Mutational analysis of a minibinder against an actinomycete thioesterase domain

The starting design was a 63-residue, three-helix minibinder, modelled against a thioesterase domain-containing protein from Actinomycetes. All structures and binding outcomes described here were computed, and none was measured experimentally.

Target sequence: MTADLAEKRRAVLRLRLRREREQALARQAQAAPDGRPGSPLVPLQPAGTRPPLFLVHAAGGSVAPYVPLAPLLGDDQPVYALEDPGLHGAPTEGRSLADLAATYLAAIREVRPGGPLHVGGWSVGGAVALEMARQDGDVALTLVLDTAIPEDIAIPDDTAIPDDAATRDDTAIPGEPAQPGDEELRAWFDADVAAMGADPRDPGLAERFPVFAANVRALLTFRPPRVRARVVALCAQGSGPGKAERRRAWADETRVVAGDHYTMLRPPHIEALARVMRDRTSEVSAR

Starting binder sequence: MDELYDLLSKLLFFSDPENYDEDFIDRFIKFVEKNGIDEEEFYEFFKFFYPYFLRYFEWRLRR

A model of the two together, with the target as the first chain:
């Protein structure tokens, strides 16, 4: 292919993409903006007449993993996400999942003051969603997407405990799980970032570590409650069969979905995940 | 399509909204060329997902 022909193809593609951008901006300008500055509530897809679904951030605090999921749930399904305020300067030290749940419920109630709530989350977000369901009896559905509980973290399915876990000090007070040190949490954070396909040495990620550490520490003291909401646990096949089995103690339905903890939210698996999620929101709405 | 979906998901996750500007289109084109992604496949992906991408970045810029 000649350099001139390649340049012309590039120019055509640029024009096509600019047209799509301008059309999207025009549509956005006509729509009323959702969410106020300072709110953790992110309107990923606010259109549609179905009861809205609220998805809580993962350990790193970002809701970006849900952005490609939202359109797959359908243009009639409102989808909001809850971003960790620690990404924007809020204090994270000593914060519990119960504190987060209360904050997120307050933000949700500004958009949906009455009626049943559909909540969920991936990773840490599922634990926060369960706690929201415990705090608010109007939560009708809780979608738990491959969320780890302390038992899973201490004894990972089908994998060895991390190389330094055998040397970790296990002198925790009886009845309390052992807490990792900052160096262990840093290693877990770096592994999490790498698994998402990013460089853990990227300077732009520095502010995310304190958020990650706070959420993981809070998760290590979390015990999944029994709640009134219908709890559906969706476990990644790559997380192993033990995780799915342990969900039966507190979930009404447990289902294995394709992929691992990270790839369940990426192609090709994300489409099947979205279908299961949509089916469950439809079933609860019909009741 | 998996490679493009995966990259755009990672860019969404790690993008700084303060770098959102008109050269964003050129960054996508450079990525498509560098990774040998089919242009029509990329265009259909972009057309479908970009409104949601834009909504998220606009939201972040107003914080």

The binder's first helix lay against target residues including Ala64, Pro65, Val67, Met196 and Leu205. Its second helix and the beginning of its third met the target's arginine-rich N-terminal helix, around Leu13 and Leu17. The rest of the third helix continued past the target's Pro71 towards Val42 and Glu83. Each trial mutated the running best, initially this design, and was compared with it.

Trial 1. F13A/R55W altered two separate sites. The binder's Phe13 had rested on target Ala64, Pro65 and Met196, with a backbone hydrogen bond to Arg208, while Arg55 had touched Gln28, Leu44 and Pro46 and formed a salt bridge with Asp34. With this pair included, the binder was predicted to underperform the running best. The variant could not be placed reliably on the target. Loss of the ring's nonpolar surface, loss of the charge pair, or both may have been responsible.

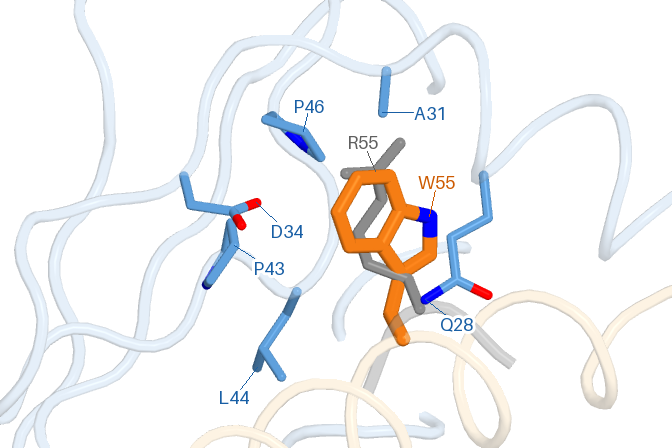
R55W near target Gln28, Asp34, Leu44 and Pro46, with the old side chain in gray, the new one in orange and target residues in blue. Each close-up shows one of several predicted models, with close polar atoms joined by dashes; a bond that most other predictions lack is treated as absent in the text.

Trial 2. Y43R/L54V/Y56R changed the third helix. The binder's Tyr43 had contacted target Arg16 and Glu20, and Leu54 had contacted Ala24, Leu25 and Gln28. Tyr56 had lain among Val42, Val63, Ala64 and Val67, hydrogen-bonding to Glu83. For this variant, predicted binding deteriorated sharply, and no dependable binding arrangement emerged. Arginine plausibly suited neither the neighbourhood of Arg16 nor the valine-lined patch, although the mutations were not separated.

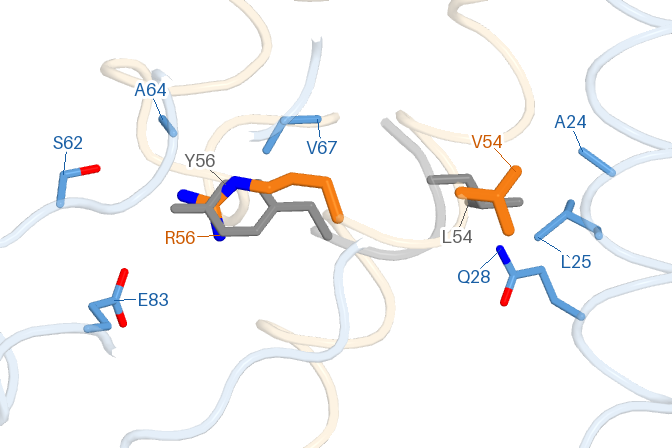
Y56R and L54V, superimposed on the earlier design's pose, with target Ala24, Leu25, Val67 and Glu83.

Trial 3. F46L replaced a binder ring that had leaned on target Leu17 and Glu20. The computed result was a large loss relative to the running best, again with an uncertain placement. Since leucine is also hydrophobic, the position appeared to need the size or flat shape of phenylalanine, whether to cover Leu17 or to support the binder's own fold.

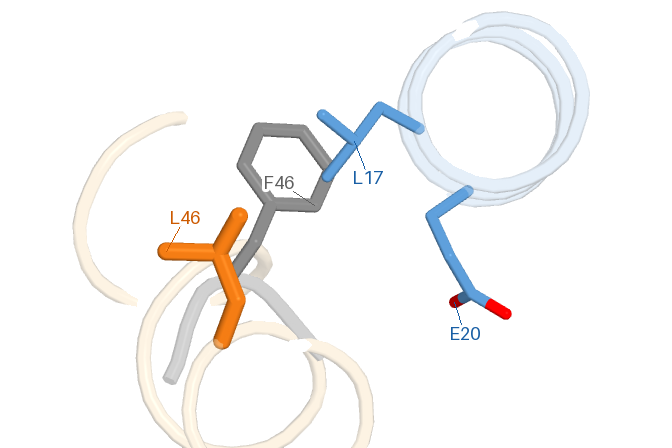
F46L beside target Leu17 and Glu20.

Trial 4. F13T/F46R exchanged the binder's Phe13, on the target's Ala64 and Met196 patch, and Phe46, beside target Leu17. Once both were introduced, the design became a much weaker binder in the prediction, and its position on the target was unresolved. Polar side chains probably covered these surfaces poorly. Given the preceding trial, removal of Phe46 might have sufficed, so the share due to F13T remained unknown.

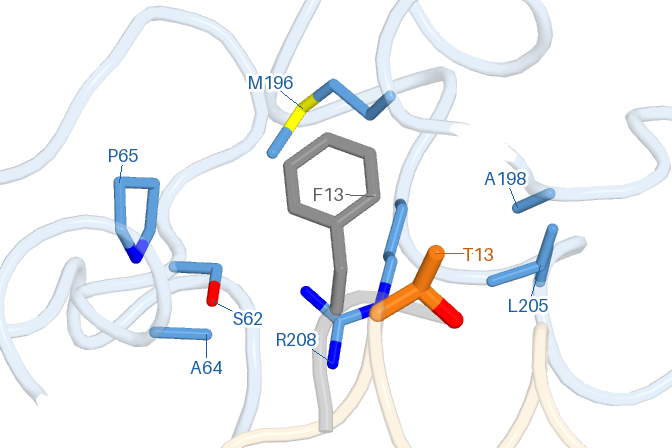
F13T with target Ala64, Pro65, Met196 and Arg208.

Trial 5. L12A/Y52A shortened the binder's Leu12, which had touched target Val67, and Tyr52, which had touched Gln45 and Pro71. With these mutations, the design was expected to outbind the running best, and it took that place. Ala12 met both Ala64 and Val67, whereas Ala52 only grazed Leu44, Val67 and Pro71. The binder's Leu8 and Phe49 reached target Pro68 and Leu72, respectively, and Tyr56 gained a hydrogen bond to Ser62, although Phe13 left Pro65. Less bulk may have let the helices settle closer, but neither alanine could be credited alone.

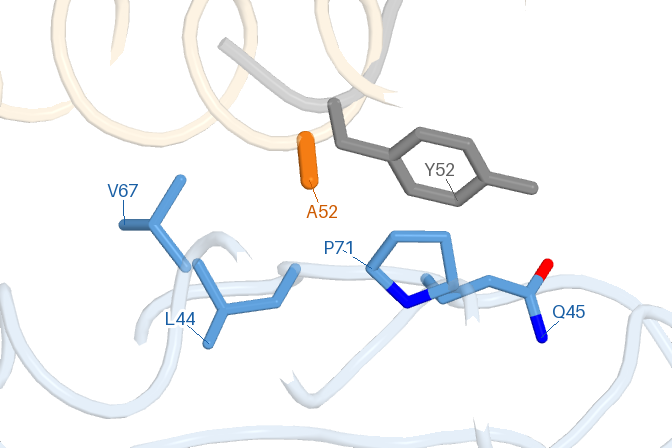
Y52A with target Leu44, Gln45, Val67 and Pro71.

Trial 6. L54F enlarged a binder side chain that now rested on target Ala24 and Leu25. Modelled binding deteriorated for this variant. The phenylalanine kept those neighbours and added Gln28, and the binder's Ile25 gained target Arg14, so the contacts did not explain the decline.

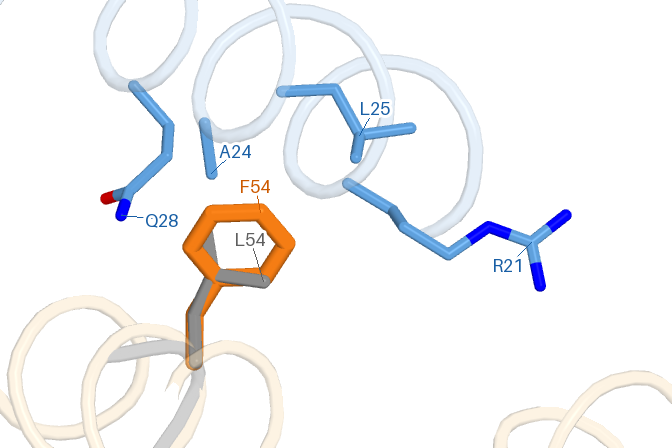
L54F with target Arg21, Ala24, Leu25 and Gln28.

Trial 7. L54E placed a negative charge at the same binder position, where leucine had met target Ala24 and Leu25. The predicted outcome was a gain over the running best, and the mutation was carried forward. Glu54 lay against Arg21 and Leu25 and formed a salt bridge with Arg21, while the binder's Tyr5 lost target Ile270. Charge complementarity with this basic helix seemed more useful here than nonpolar bulk.

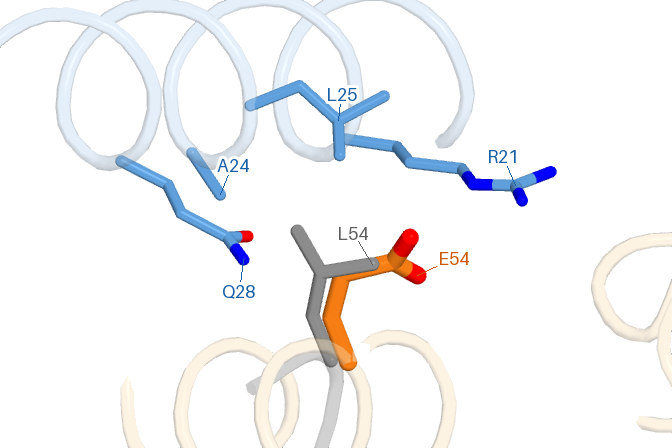
L54E with target Arg21, Ala24, Leu25 and Gln28.

Trial 8. S9L replaced a binder serine that had only brushed target Pro68. Once it was introduced, the design became a tighter binder in the model and the new running best. Leu9 reached Ala64 and Met196, probably filling nonpolar space that the small, polar serine had left open.

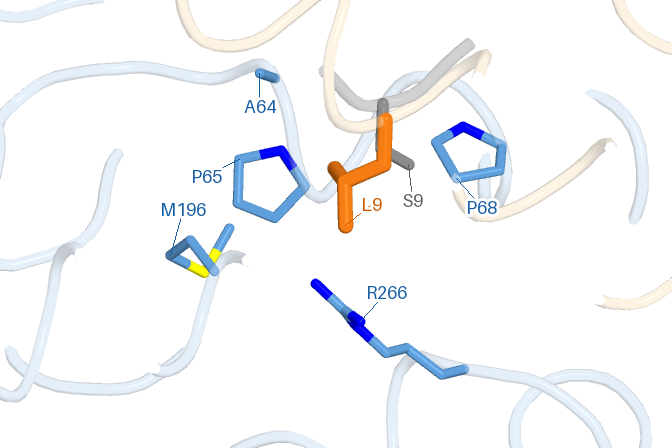
S9L with target Ala64, Pro68 and Met196.

Trial 9. Y56W enlarged the binder's Tyr56, which had sat among target Val42, Val63, Ala64, Val67 and Glu83, hydrogen-bonding to Ser62 and Glu83. With tryptophan there, the binder was predicted to fall far short of the running best. The new ring retained Val42, Val67 and a hydrogen bond to Glu83, but lost Ser62, Val63 and Ala64. A new salt bridge from binder Arg60 to Glu83 did not compensate. The site appeared to fit tyrosine's shape and hydroxyl specifically, consistent with the earlier variant containing Y56R.

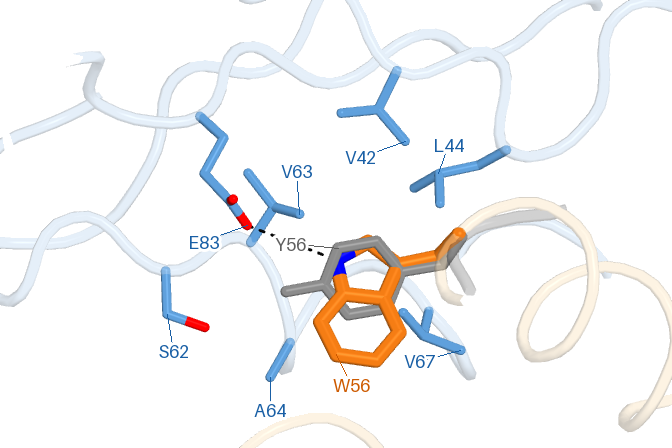
Y56W with target Val42, Ser62, Val63, Ala64, Val67 and Glu83.

Trial 10. R63Q neutralised the binder's last side chain, which had touched target His88 and hydrogen-bonded to the backbone of Ser39. Predicted binding persisted essentially unchanged, and the running best was retained. Gln63 kept His88 without the hydrogen bond, suggesting that this terminal bond contributed little.

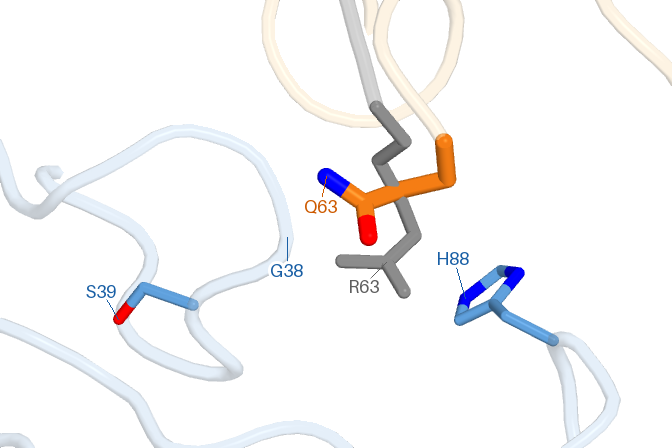
R63Q with target Gly38, Ser39 and His88.

Trial 11. F14M/F42Q/E54Y touched three sites. The binder's Phe14 had contacted target Ala198 and Leu205, Phe42 had covered Leu13 and Leu17, and Glu54 had lain against Arg21 and Leu25. The computed result was a large loss relative to the running best. Met14 kept Leu205, traded Ala198 for Asp202 and made a backbone hydrogen bond to Arg208. Gln42 retained only Leu13, and Tyr54 only Arg21, while the binder's Glu40 lost its salt bridge to target Arg16. Poorer hydrophobic coverage and the missing negative charge were both plausible causes.

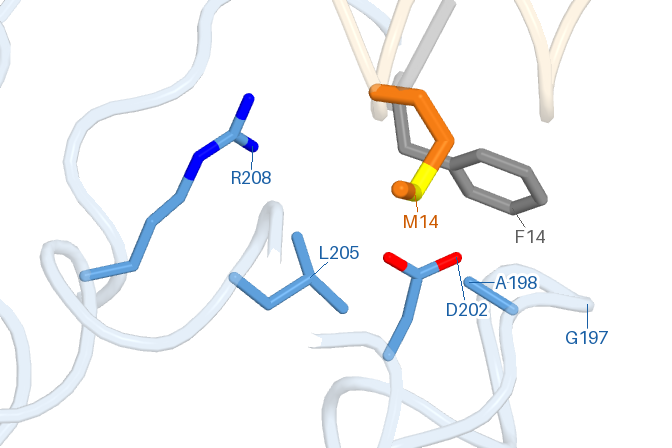
F14M with target Ala198, Asp202, Leu205 and Arg208.

Trial 12. F13M/Y50R replaced the binder's Phe13, by then surrounded by target Ser62, Ala64, Met196, Ala198 and Leu205, and Tyr50, which had rested on Arg21. With both introduced, the design was modelled as a much weaker binder. Met13 kept Ala64, Met196 and the backbone hydrogen bond to Arg208 and added Pro65, but lost Ser62, Ala198 and Leu205. Arg50 scarcely met Arg21, with which Glu54 also lost contact. Incomplete filling of the pocket and repulsion between arginines could each have contributed.

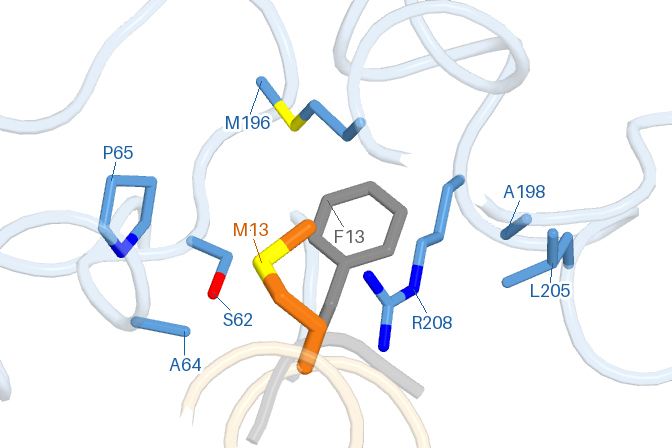
F13M with target Ala64, Met196, Ala198, Leu205 and Arg208.

Trial 13. Y20L/Y43V/F49Y changed three aromatic residues of the binder. Tyr20, in a loop, had made no lasting target contact. Tyr43 had touched target Arg16, Leu17 and Glu20, hydrogen-bonding to the last, and Phe49 had covered Pro68, Pro71 and Leu72. The variant was predicted to outbind the running best, and all three mutations were kept. Leu20 likewise had no stable partner, Val43 touched only Arg16, and Tyr49 retained the prolines. The binder's Glu39 gained a salt bridge to Arg16, perhaps given room by the smaller valine, but Leu9 lost Met196. The contacts explained the gain only partly, and no mutation was isolated.

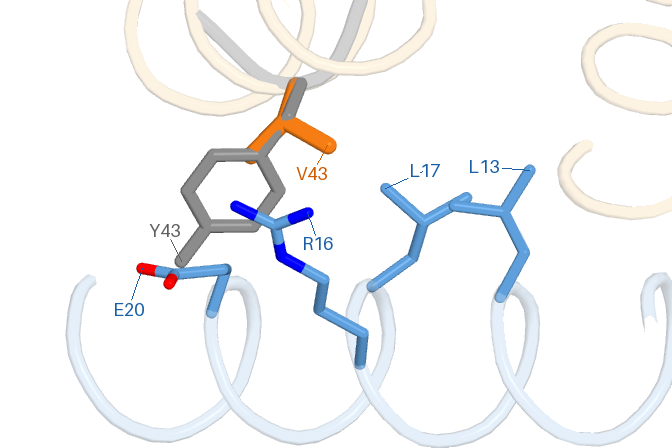
Y43V with target Leu13, Arg16, Leu17 and Glu20.

Trial 14. E54Y, on its own, replaced the binder glutamate salt-bridged to target Arg21. Predicted binding deteriorated greatly. Tyr54 touched only Leu25, and the salt bridge between binder Glu39 and target Arg16 also disappeared. Together with the leucine and phenylalanine variants, this suggested a preference for negative charge over an uncharged ring or chain, and E54Y may have accounted for much of the loss in trial 11.

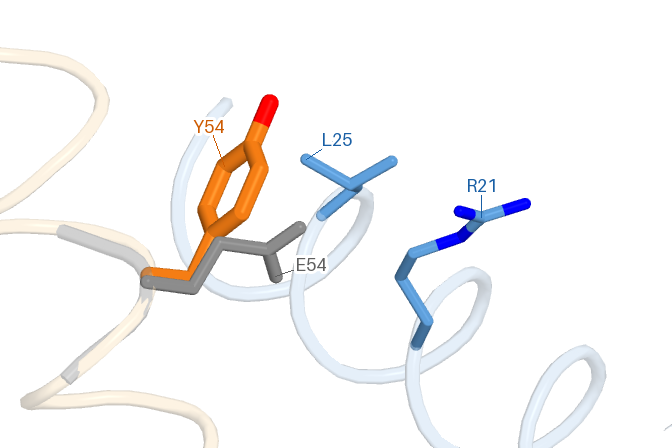
E54Y with target Arg21 and Leu25.

Trial 15. L8V shortened the binder leucine that had rested on target Pro68. The computed outcome was a loss relative to the running best. Val8 left Pro68 and made only marginal contact with Val67, and the Glu39 salt bridge to target Arg16 was lost. Valine was probably too short to reach the proline, and its branching also suits a helix less well.

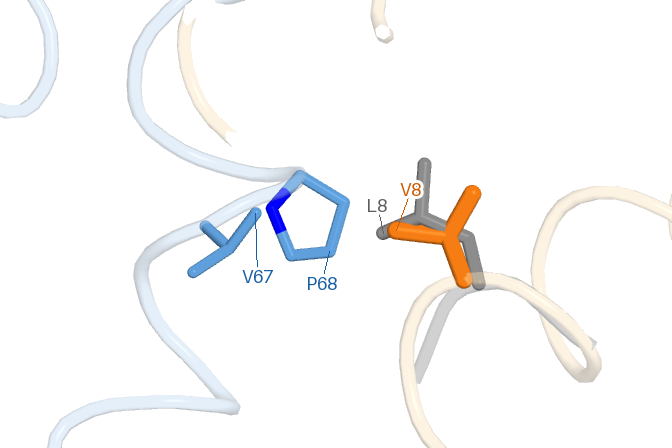
L8V with target Val67 and Pro68.

The best design overall was that of trial 13, carrying S9L/L12A/Y20L/Y43V/F49Y/Y52A/L54E. It was predicted to bind far better than the starting design, and its interface was modelled with confidence.

Final binder sequence: MDELYDLLLKLAFFSDPENLDEDFIDRFIKFVEKNGIDEEEFVEFFKFYYPAFERYFEWRLRR

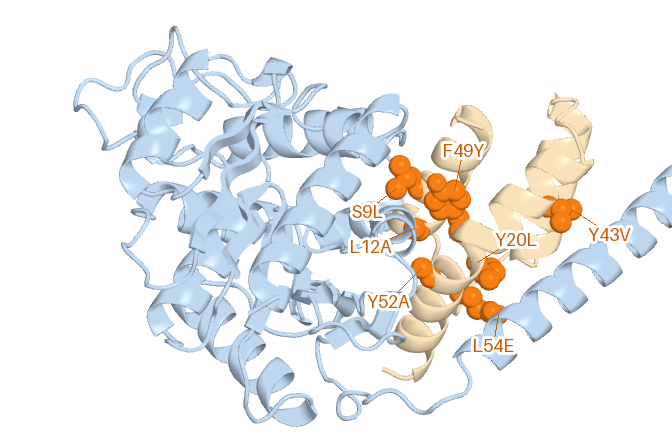
The final complex, with the target in pale blue, the binder in pale orange and side chains differing from the start as orange spheres.

The predictions favoured a binder that fitted the target's nonpolar patches closely and offered acidic residues to its N-terminal helix. The clearest preferences at binder positions were Phe46 against target Leu17, Tyr56 between Val63, Val67 and Glu83, Glu54 opposite Arg21, and leucines at 8 and 9, both beside Pro68 in the final model. Evidence from combined mutations also supported retaining Phe13 and Phe14 around target Met196 and Phe42 on Leu13 and Leu17, with small residues at 12, 43 and 52. The binder's Asp26, Glu33, Glu39 and Glu40 paired with target arginines but were never varied, while position 63 tolerated glutamine. The changes to avoid, by these predictions, were shortening positions 8 or 46, enlarging 56 to tryptophan, placing an aromatic ring at 54 and, less certainly, setting arginines against the target's basic helix.